The target was a YCII-related domain-containing protein.

Target sequence: MRALLARFLMKYLMFYELAADGLSKAQANFPAHQARLVEFHKAGTLLMAGPYGAPPIGAIGIFTSRAAAEAFVAGDPFVINGVVGKYSIHDWSEALAP

Starting binder sequence: MKLRKGTTREEKESLIKVLEIYLKILETGTDKTALRPSDYWFKFFSGQFFEGVEEVAENLDDEEKIELAKELIKELKEELAR

The two are predicted to dock like this:
């Protein structure tokens, strides 16, 4: 019983906050960032992701493991090239899913 | 829709690359995962450089999006050739 509930509950929420001048760099880095989103989603490790705000102020991603979230961030062109200024990764207890 | 003044050559070239990726997603019969983020960024990036594109893009179907993206690429290439 506990193993079934634990399996259902645990995901990992990634937050991005844009760097101060980050939005000016987003267009040039978007193709590689987009390709990375698709790669991780096809692998089954990134479940949902997207920016928030209009204009964008940040983004979130929902991952199946902390290691996957950390790997995504480490190779993300948006982080490497300064579109994103800060990130955080949190244990996320999934109470409701699509 | 009208290209805003003051756009640099590098910005125009970069936007063409983004629009070409967007077109490929639309034309190949779609990875829905790739399409939704591309729609958001297409609208935002194109809106930075073209007046009125966000309003026009709001209710387009996929074929209309393809034609709009082609139009914007054409405009950018013509401007770069001047």
């Amino acid at each position: 019983m506990r193993a079934l509930l634990a399996r259902f509950l645990m995901k990992y929420l990634m937050f991005y906050e844009l760097a101060a001048d980050g939005l000016s760099k987003a267009q040039a880095n978007f193709p590689a960032h987009q390709a990375r989103l698709v790669e991780f989603h096809k692998a089954g490790t990134l479940l949902m992701a997207g920016p928030y705000g209009a204009p964008p102020i940040g983004a979130i991603g929902i991952f199946t493991s902390r290691a996957a979230a950390e790997a995504f961030v480490a190779g993300d062109p948006f982080v490497i090239n300064g579109v994103v200024g800060k990130y955080s990764i949190h244990d996320w207890s999934e109470a409701l899913a699509p | 829709m009208k290209l805003r003044k003051g756009t640099t050559r590098e910005e125009k070239e970069s936007l063409i690359k983004v629009l070409e990726i967007y077109l490929k997603i639309l034309e190949t019969g779609t990875d829905k995962t790739a399409l939704r983020p591309s729609d958001y960024w297409f609208k935002f990036f194109s809106g930075q450089f073209f007046e009125g594109v966000e309003e026009v893009a709001e209710n387009l179907d996929d074929e209309e999006k393809i034609e709009l993206a082609k139009e914007l690429i054409k405009e950018l290439k013509e401007e770069l050739a001047r």

All structures and binding changes described here were computed predictions, not measurements.

The first design put F44H into the starting binder, and predicted binding was reduced. F44, on the binder's second helix, had rested against the target's L23, P55 and P56. The histidine variant could not be placed reliably on the target, so its contacts were unknown. Leucine and proline offer mostly hydrocarbon surface, which probably suited a phenyl ring better than a smaller, more polar imidazole.

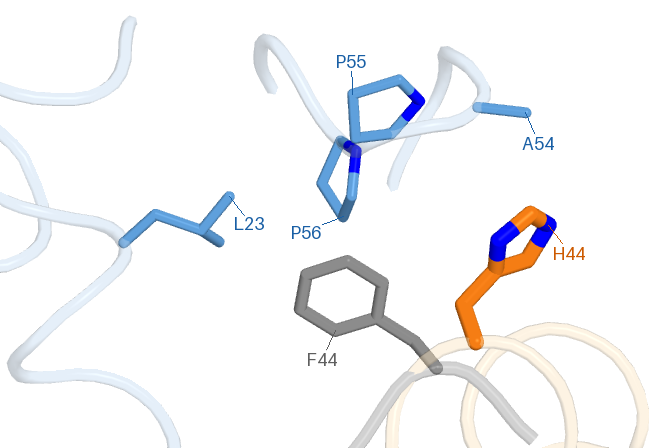
F44H overlaid on the earlier design's pose, with the old side chain in gray, the new one in orange and target residues L23, A54, P55 and P56 in blue. Each close-up shows one of several predicted models, with close polar atoms joined by dashes; the text follows the consensus of the predictions, so the two can differ.

F45L, one position along the same helix, also came out behind the starting design in the prediction. The binder's F45 had lain against A26, Q27 and F30 on a target helix, and with leucine there, no dependable binding arrangement emerged. Leucine is still hydrophobic, so the result suggested that this site called for the size or flat face of the ring as well as its greasiness.

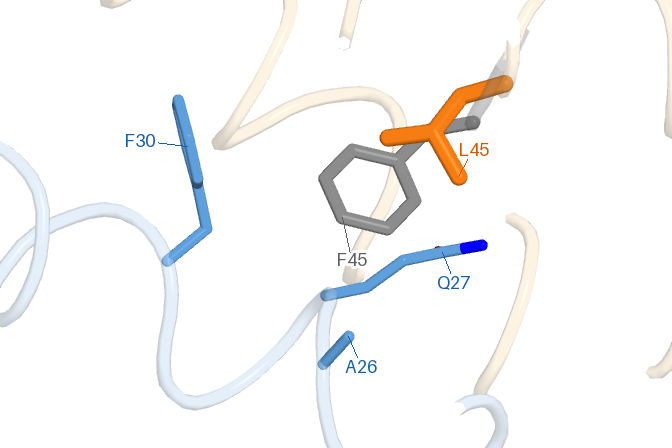
F45L beside target residues A26, Q27 and F30.

The double mutation D31P/F45Y was predicted to impair binding. D31, in a binder loop, had only grazed the target's V38 and K42, while F45 had been seated against A26, Q27 and F30. The variant's position on the target was uncertain. Proline could have strained the loop, or the tyrosine hydroxyl could have been awkward to bury, but the two effects could not be separated.

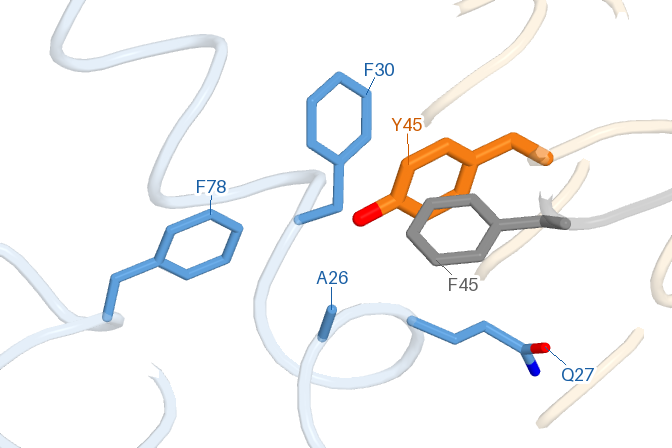
F45Y with target residues A26, Q27, F30 and F78.

With L15H, on the binder's first helix, the modelled interface deteriorated. L15 had leaned on the target's Q27, and the histidine variant gave no trustworthy complex to compare. Although glutamine ends in a polar amide, its methylene groups can support a nonpolar neighbor, and leucine may have fitted that surface better than a rigid, polar ring.

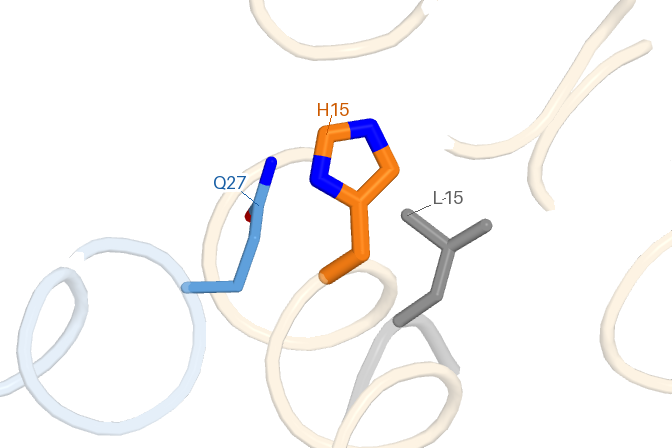
L15H next to the target's Q27.

Y40Q, on the second helix, reduced predicted binding. The binder's tyrosine had covered the target's P51 and P56 and formed a hydrogen bond with the backbone of G53. Where the glutamine would sit was left unresolved. It can form hydrogen bonds too, but it lacks the aromatic face that often pairs well with proline rings, a plausible reason for the loss.

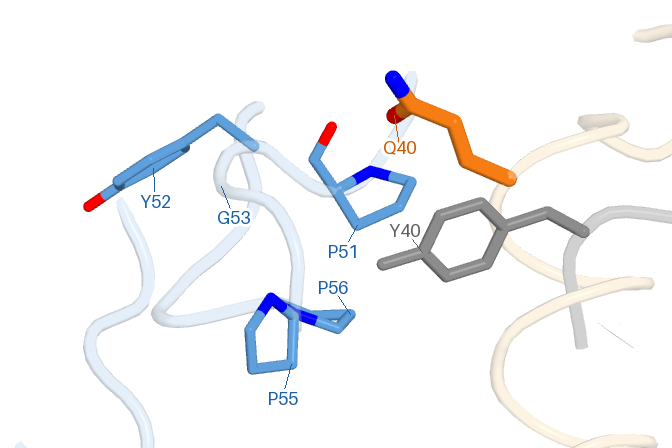
Y40Q among target residues P51, Y52, G53, P55 and P56.

The next design combined L15Q/F45N and fell behind in the prediction. Both original binder residues had touched the target's Q27, with F45 also reaching A26 and F30, and the variant had no well-defined placement. Exchanging hydrophobic side chains for amides presumably gave up packing and made burial more costly, though the share of each mutation was unknown.

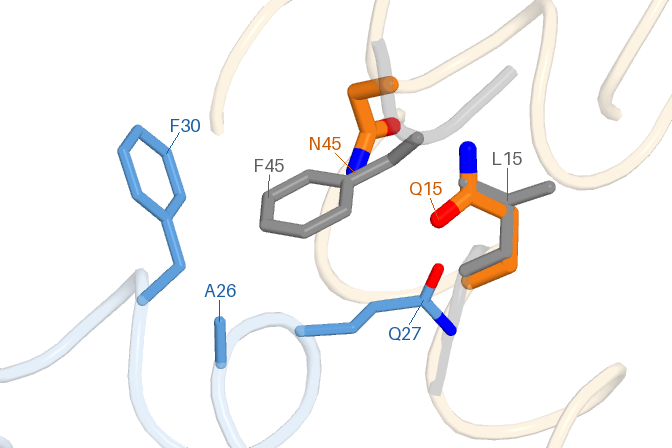
L15Q/F45N superimposed on the earlier design's pose, with target residues A26, Q27 and F30.

S14H was predicted to impair binding, leaving the starting design as the current lead. S14, on the binder's first helix, had sat against the target's Q27 and made a hydrogen bond with it. The histidine complex was too uncertain to inspect, but a bulkier side chain might have been unable to reproduce the close approach of the serine hydroxyl.

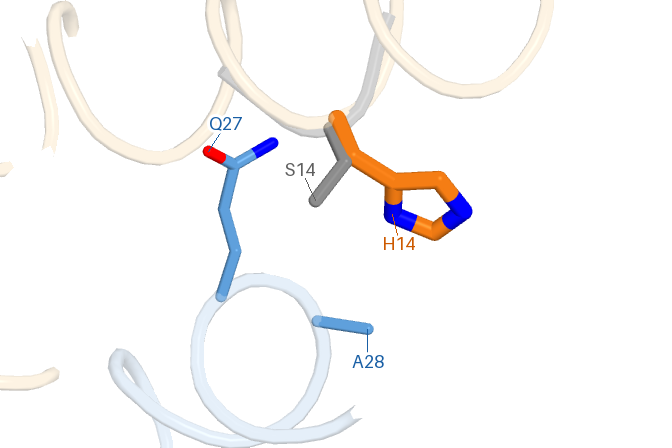
S14H laid onto the earlier design's pose, near target residues Q27 and A28.

With T33I/S38Y, both on the binder's second helix, predicted binding was greatly improved. T33 had contacted the target's H41, partly through a hydrogen bond. Isoleucine gave up that bond but spread across the target's V38, H41 and K42. At binder position 38, serine had scarcely reached the target's F30 and Q34, whereas tyrosine lay against both. Elsewhere, the binder's P37 settled onto Q34, and S14 lost its packing against Q27 while keeping its hydrogen bond.

Both larger side chains appeared to cover target surface that the small hydroxyl residues had left open, although neither could be credited alone. This design became the current lead, and both mutations were carried forward.

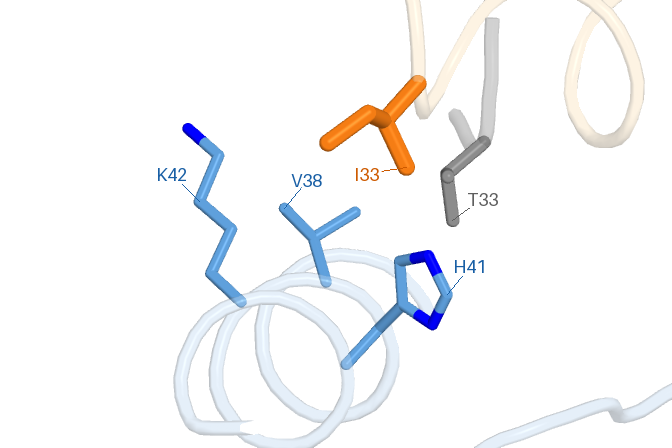
T33I alongside target residues V38, H41 and K42.

Adding S14H/F45Q to that lead made the modelled interface deteriorate. The binder's H14 rested on the target's Q27 and A28 but lacked the serine's hydrogen bond. Q45 merely brushed Q27, where phenylalanine had engaged A26, Q27 and F30, and the binder's W41 also came away from the target's P51 and P56. Lost aromatic packing and the missing hydrogen bond could each have contributed.

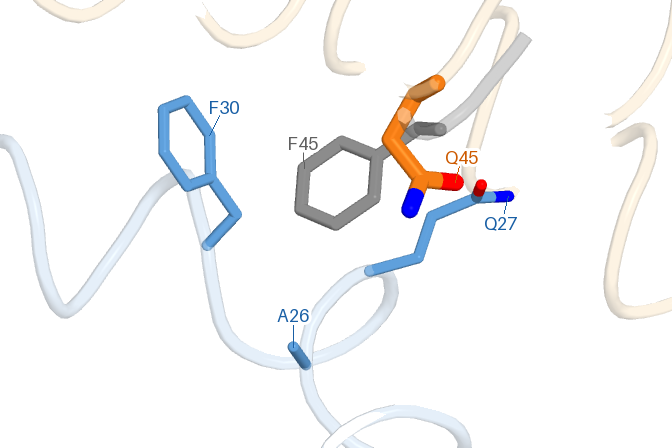
F45Q with the target's A26, Q27 and F30.

L35A/F45V came out far behind the current lead in the prediction. L35, on the binder's second helix, had made no steady contact with the target, in contrast to F45 on the target's A26, Q27 and F30. No reliable complex was obtained. Valine is short and a relatively poor helix former, so it was probably a weak substitute for the ring, while trimming L35 might have disturbed the binder's own packing.

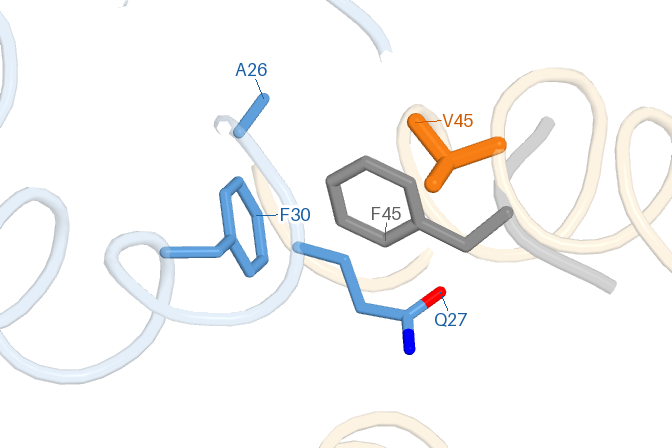
F45V near target residues A26, Q27 and F30.

Predicted binding was reduced by Y40E. Tyrosine had lain over the target's P51 and P56, but glutamate found no lasting partner. The binder's W41 lost those same prolines and its Y38 lost the target's Q34, although F45 gained contact with P56. A carboxylate seemed poorly matched to this nonpolar patch, and the disturbance extended to its neighbors on the helix.

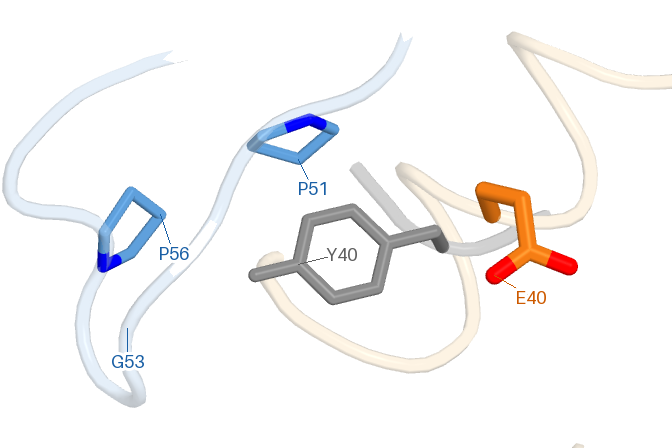
Y40E beside target residues P51, G53 and P56.

F49Q, farther along the second helix, was predicted to improve binding by a wide margin. The binder's phenylalanine had pressed against the target's Q27, whereas glutamine only skimmed it, so the contacts did not explain the gain. One possibility was that a flexible, polar side chain suited the edge of the interface better than a bulky hydrophobic ring. The current lead now carried T33I/S38Y/F49Q.

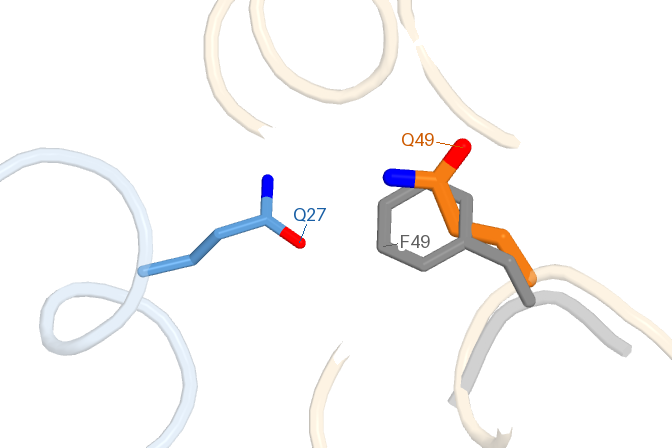
F49Q next to target residue Q27.

The modelled interface deteriorated sharply with S14Y. In the current lead, the binder's S14 had formed a hydrogen bond with the target's Q27 and nestled against A28. The tyrosine variant could not be positioned with any certainty. Together with the histidine designs, this suggested that there was little room for a ring at position 14, even one bearing a hydroxyl.

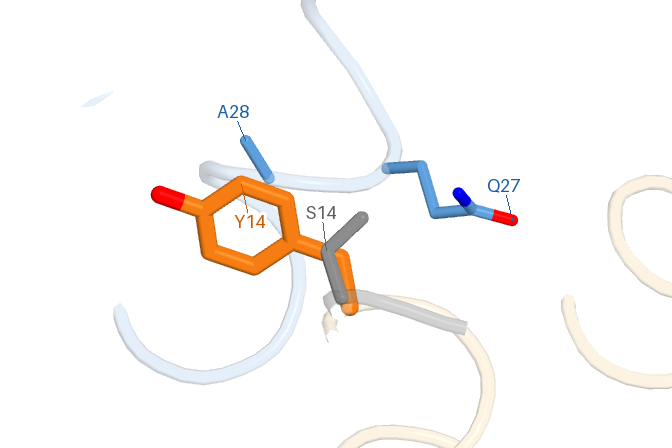
S14Y with target residues Q27 and A28.

Y40F left predicted binding essentially unchanged, and the current lead kept its tyrosine. Phenylalanine covered the target's P51 and P56 just as tyrosine had. Because the two differ only by a hydroxyl, this was a clean comparison. Set beside the glutamine and glutamate designs, it pointed to the aromatic ring as the useful part of this binder residue.

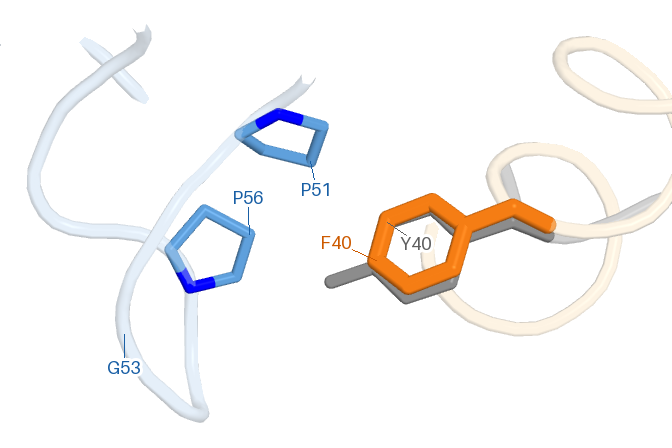
Y40F near the target's P51, G53 and P56.

P37G, on the binder's second helix, came out ahead in the prediction. Proline had rested on the target's Q34, while glycine made only glancing contact with F30 and Q34, so direct packing did not account for the result. Removing the rigid ring may have let the helix or its neighboring side chains settle more comfortably against the target. P37G was carried forward into the current lead.

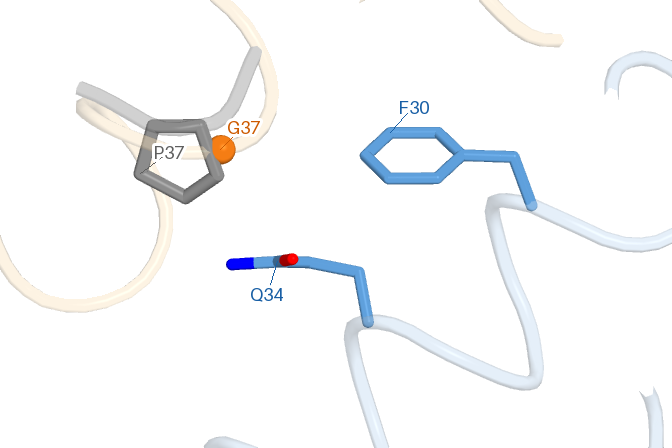
P37G beside target residues F30 and Q34.

With D31A/Y40Q, predicted binding was greatly reduced. In the current lead, the binder's loop residue D31 had formed a salt bridge with the target's K42, and alanine made no stable contact in its place. Q40 left the target's P51 and P56 and only lightly touched G53 and A54. The binder's I33 also lost the target's V38 and K42, and S14 lost A28.

New contacts appeared, with the binder's V18 on F30, I21 on Q34 and Y38 hydrogen-bonded to Q34, but they evidently did not compensate. Y40Q had already been unfavorable alone, though in a different background, so the cost of breaking the salt bridge could not be isolated.

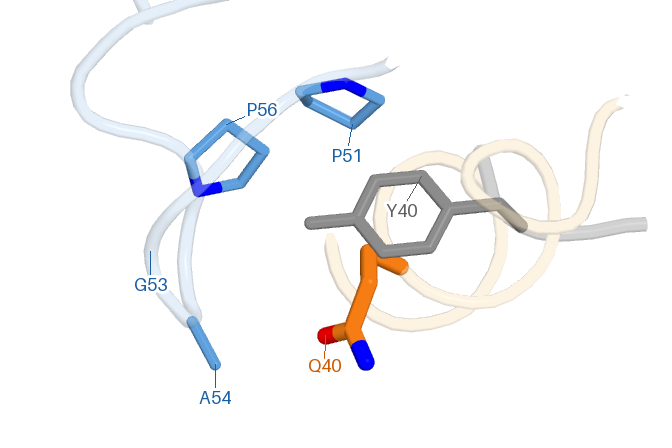
Y40Q among target residues P51, G53, A54 and P56.

Y38I was predicted to impair binding severely. The binder's tyrosine had spanned the target's F30 and Q34, whereas isoleucine reached only F30. The binder's I33 again slipped off the target's V38 and K42, while V18 gained contact with F30. A shorter, branched side chain apparently could not replace the long aromatic one, which may also have helped seat this end of the helix.

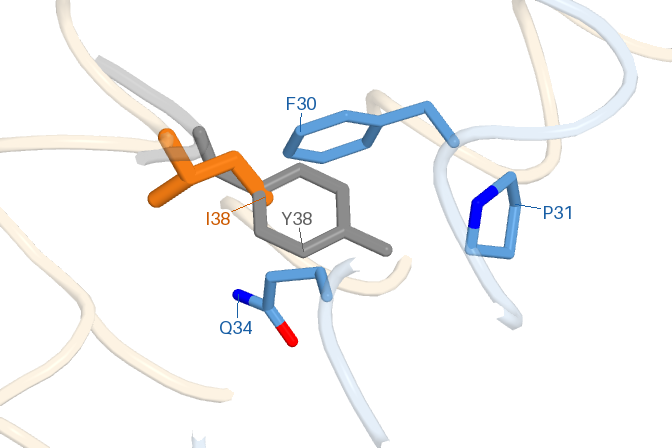
Y38I with target residues F30, P31 and Q34.

The best design of the series carried T33I/P37G/S38Y/F49Q. It came out far ahead of the starting binder in the prediction, and its interface was modelled with confidence.

Final binder sequence: MKLRKGTTREEKESLIKVLEIYLKILETGTDKIALRGYDYWFKFFSGQQFEGVEEVAENLDDEEKIELAKELIKELKEELAR

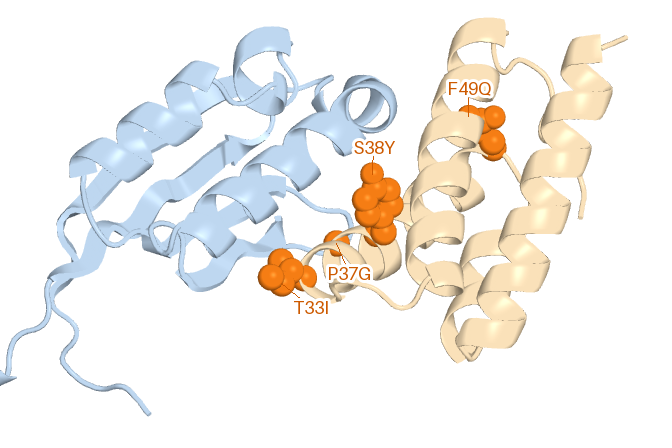
The whole final complex, with the target in pale blue, the binder in pale orange and the side chains that differ from the start as orange spheres.

Against this target, the predictions favored a binder with an aromatic face on its second helix. In the best design, Y38 lay on the target's F30 and Q34, Y40 on P51 and P56, F44 on L23, and F45 on A26, Q27 and F30. The binder's W41, never mutated, bridged the target's L23, F30, P51 and P56. Position 40 accepted either tyrosine or phenylalanine, position 38 did best with tyrosine, and positions 44 and 45 did best with phenylalanine.

Around that face, the favored binder had a hydrophobic I33 against the target's V38, H41 and K42, with an acidic D31 pairing with K42, although neither position was tested alone. On the first helix, it kept a small, hydrogen-bonding S14 and a nonpolar L15 at the target's Q27, with V18 and I21 on P31. Glycine was preferred to proline at binder position 37, and glutamine to phenylalanine at 49, where it formed a hydrogen bond with the target's Q27 in the final complex.

The predictions argued against bulky rings at binder position 14, histidine at 15 or 44, isoleucine at 38, glutamine or glutamate at 40, and smaller side chains at 45. Aromatic rings seemed most useful where they met the target's prolines, L23 or F30, while small or polar side chains did better at binder positions 14 and 49, on either side of the target's Q27.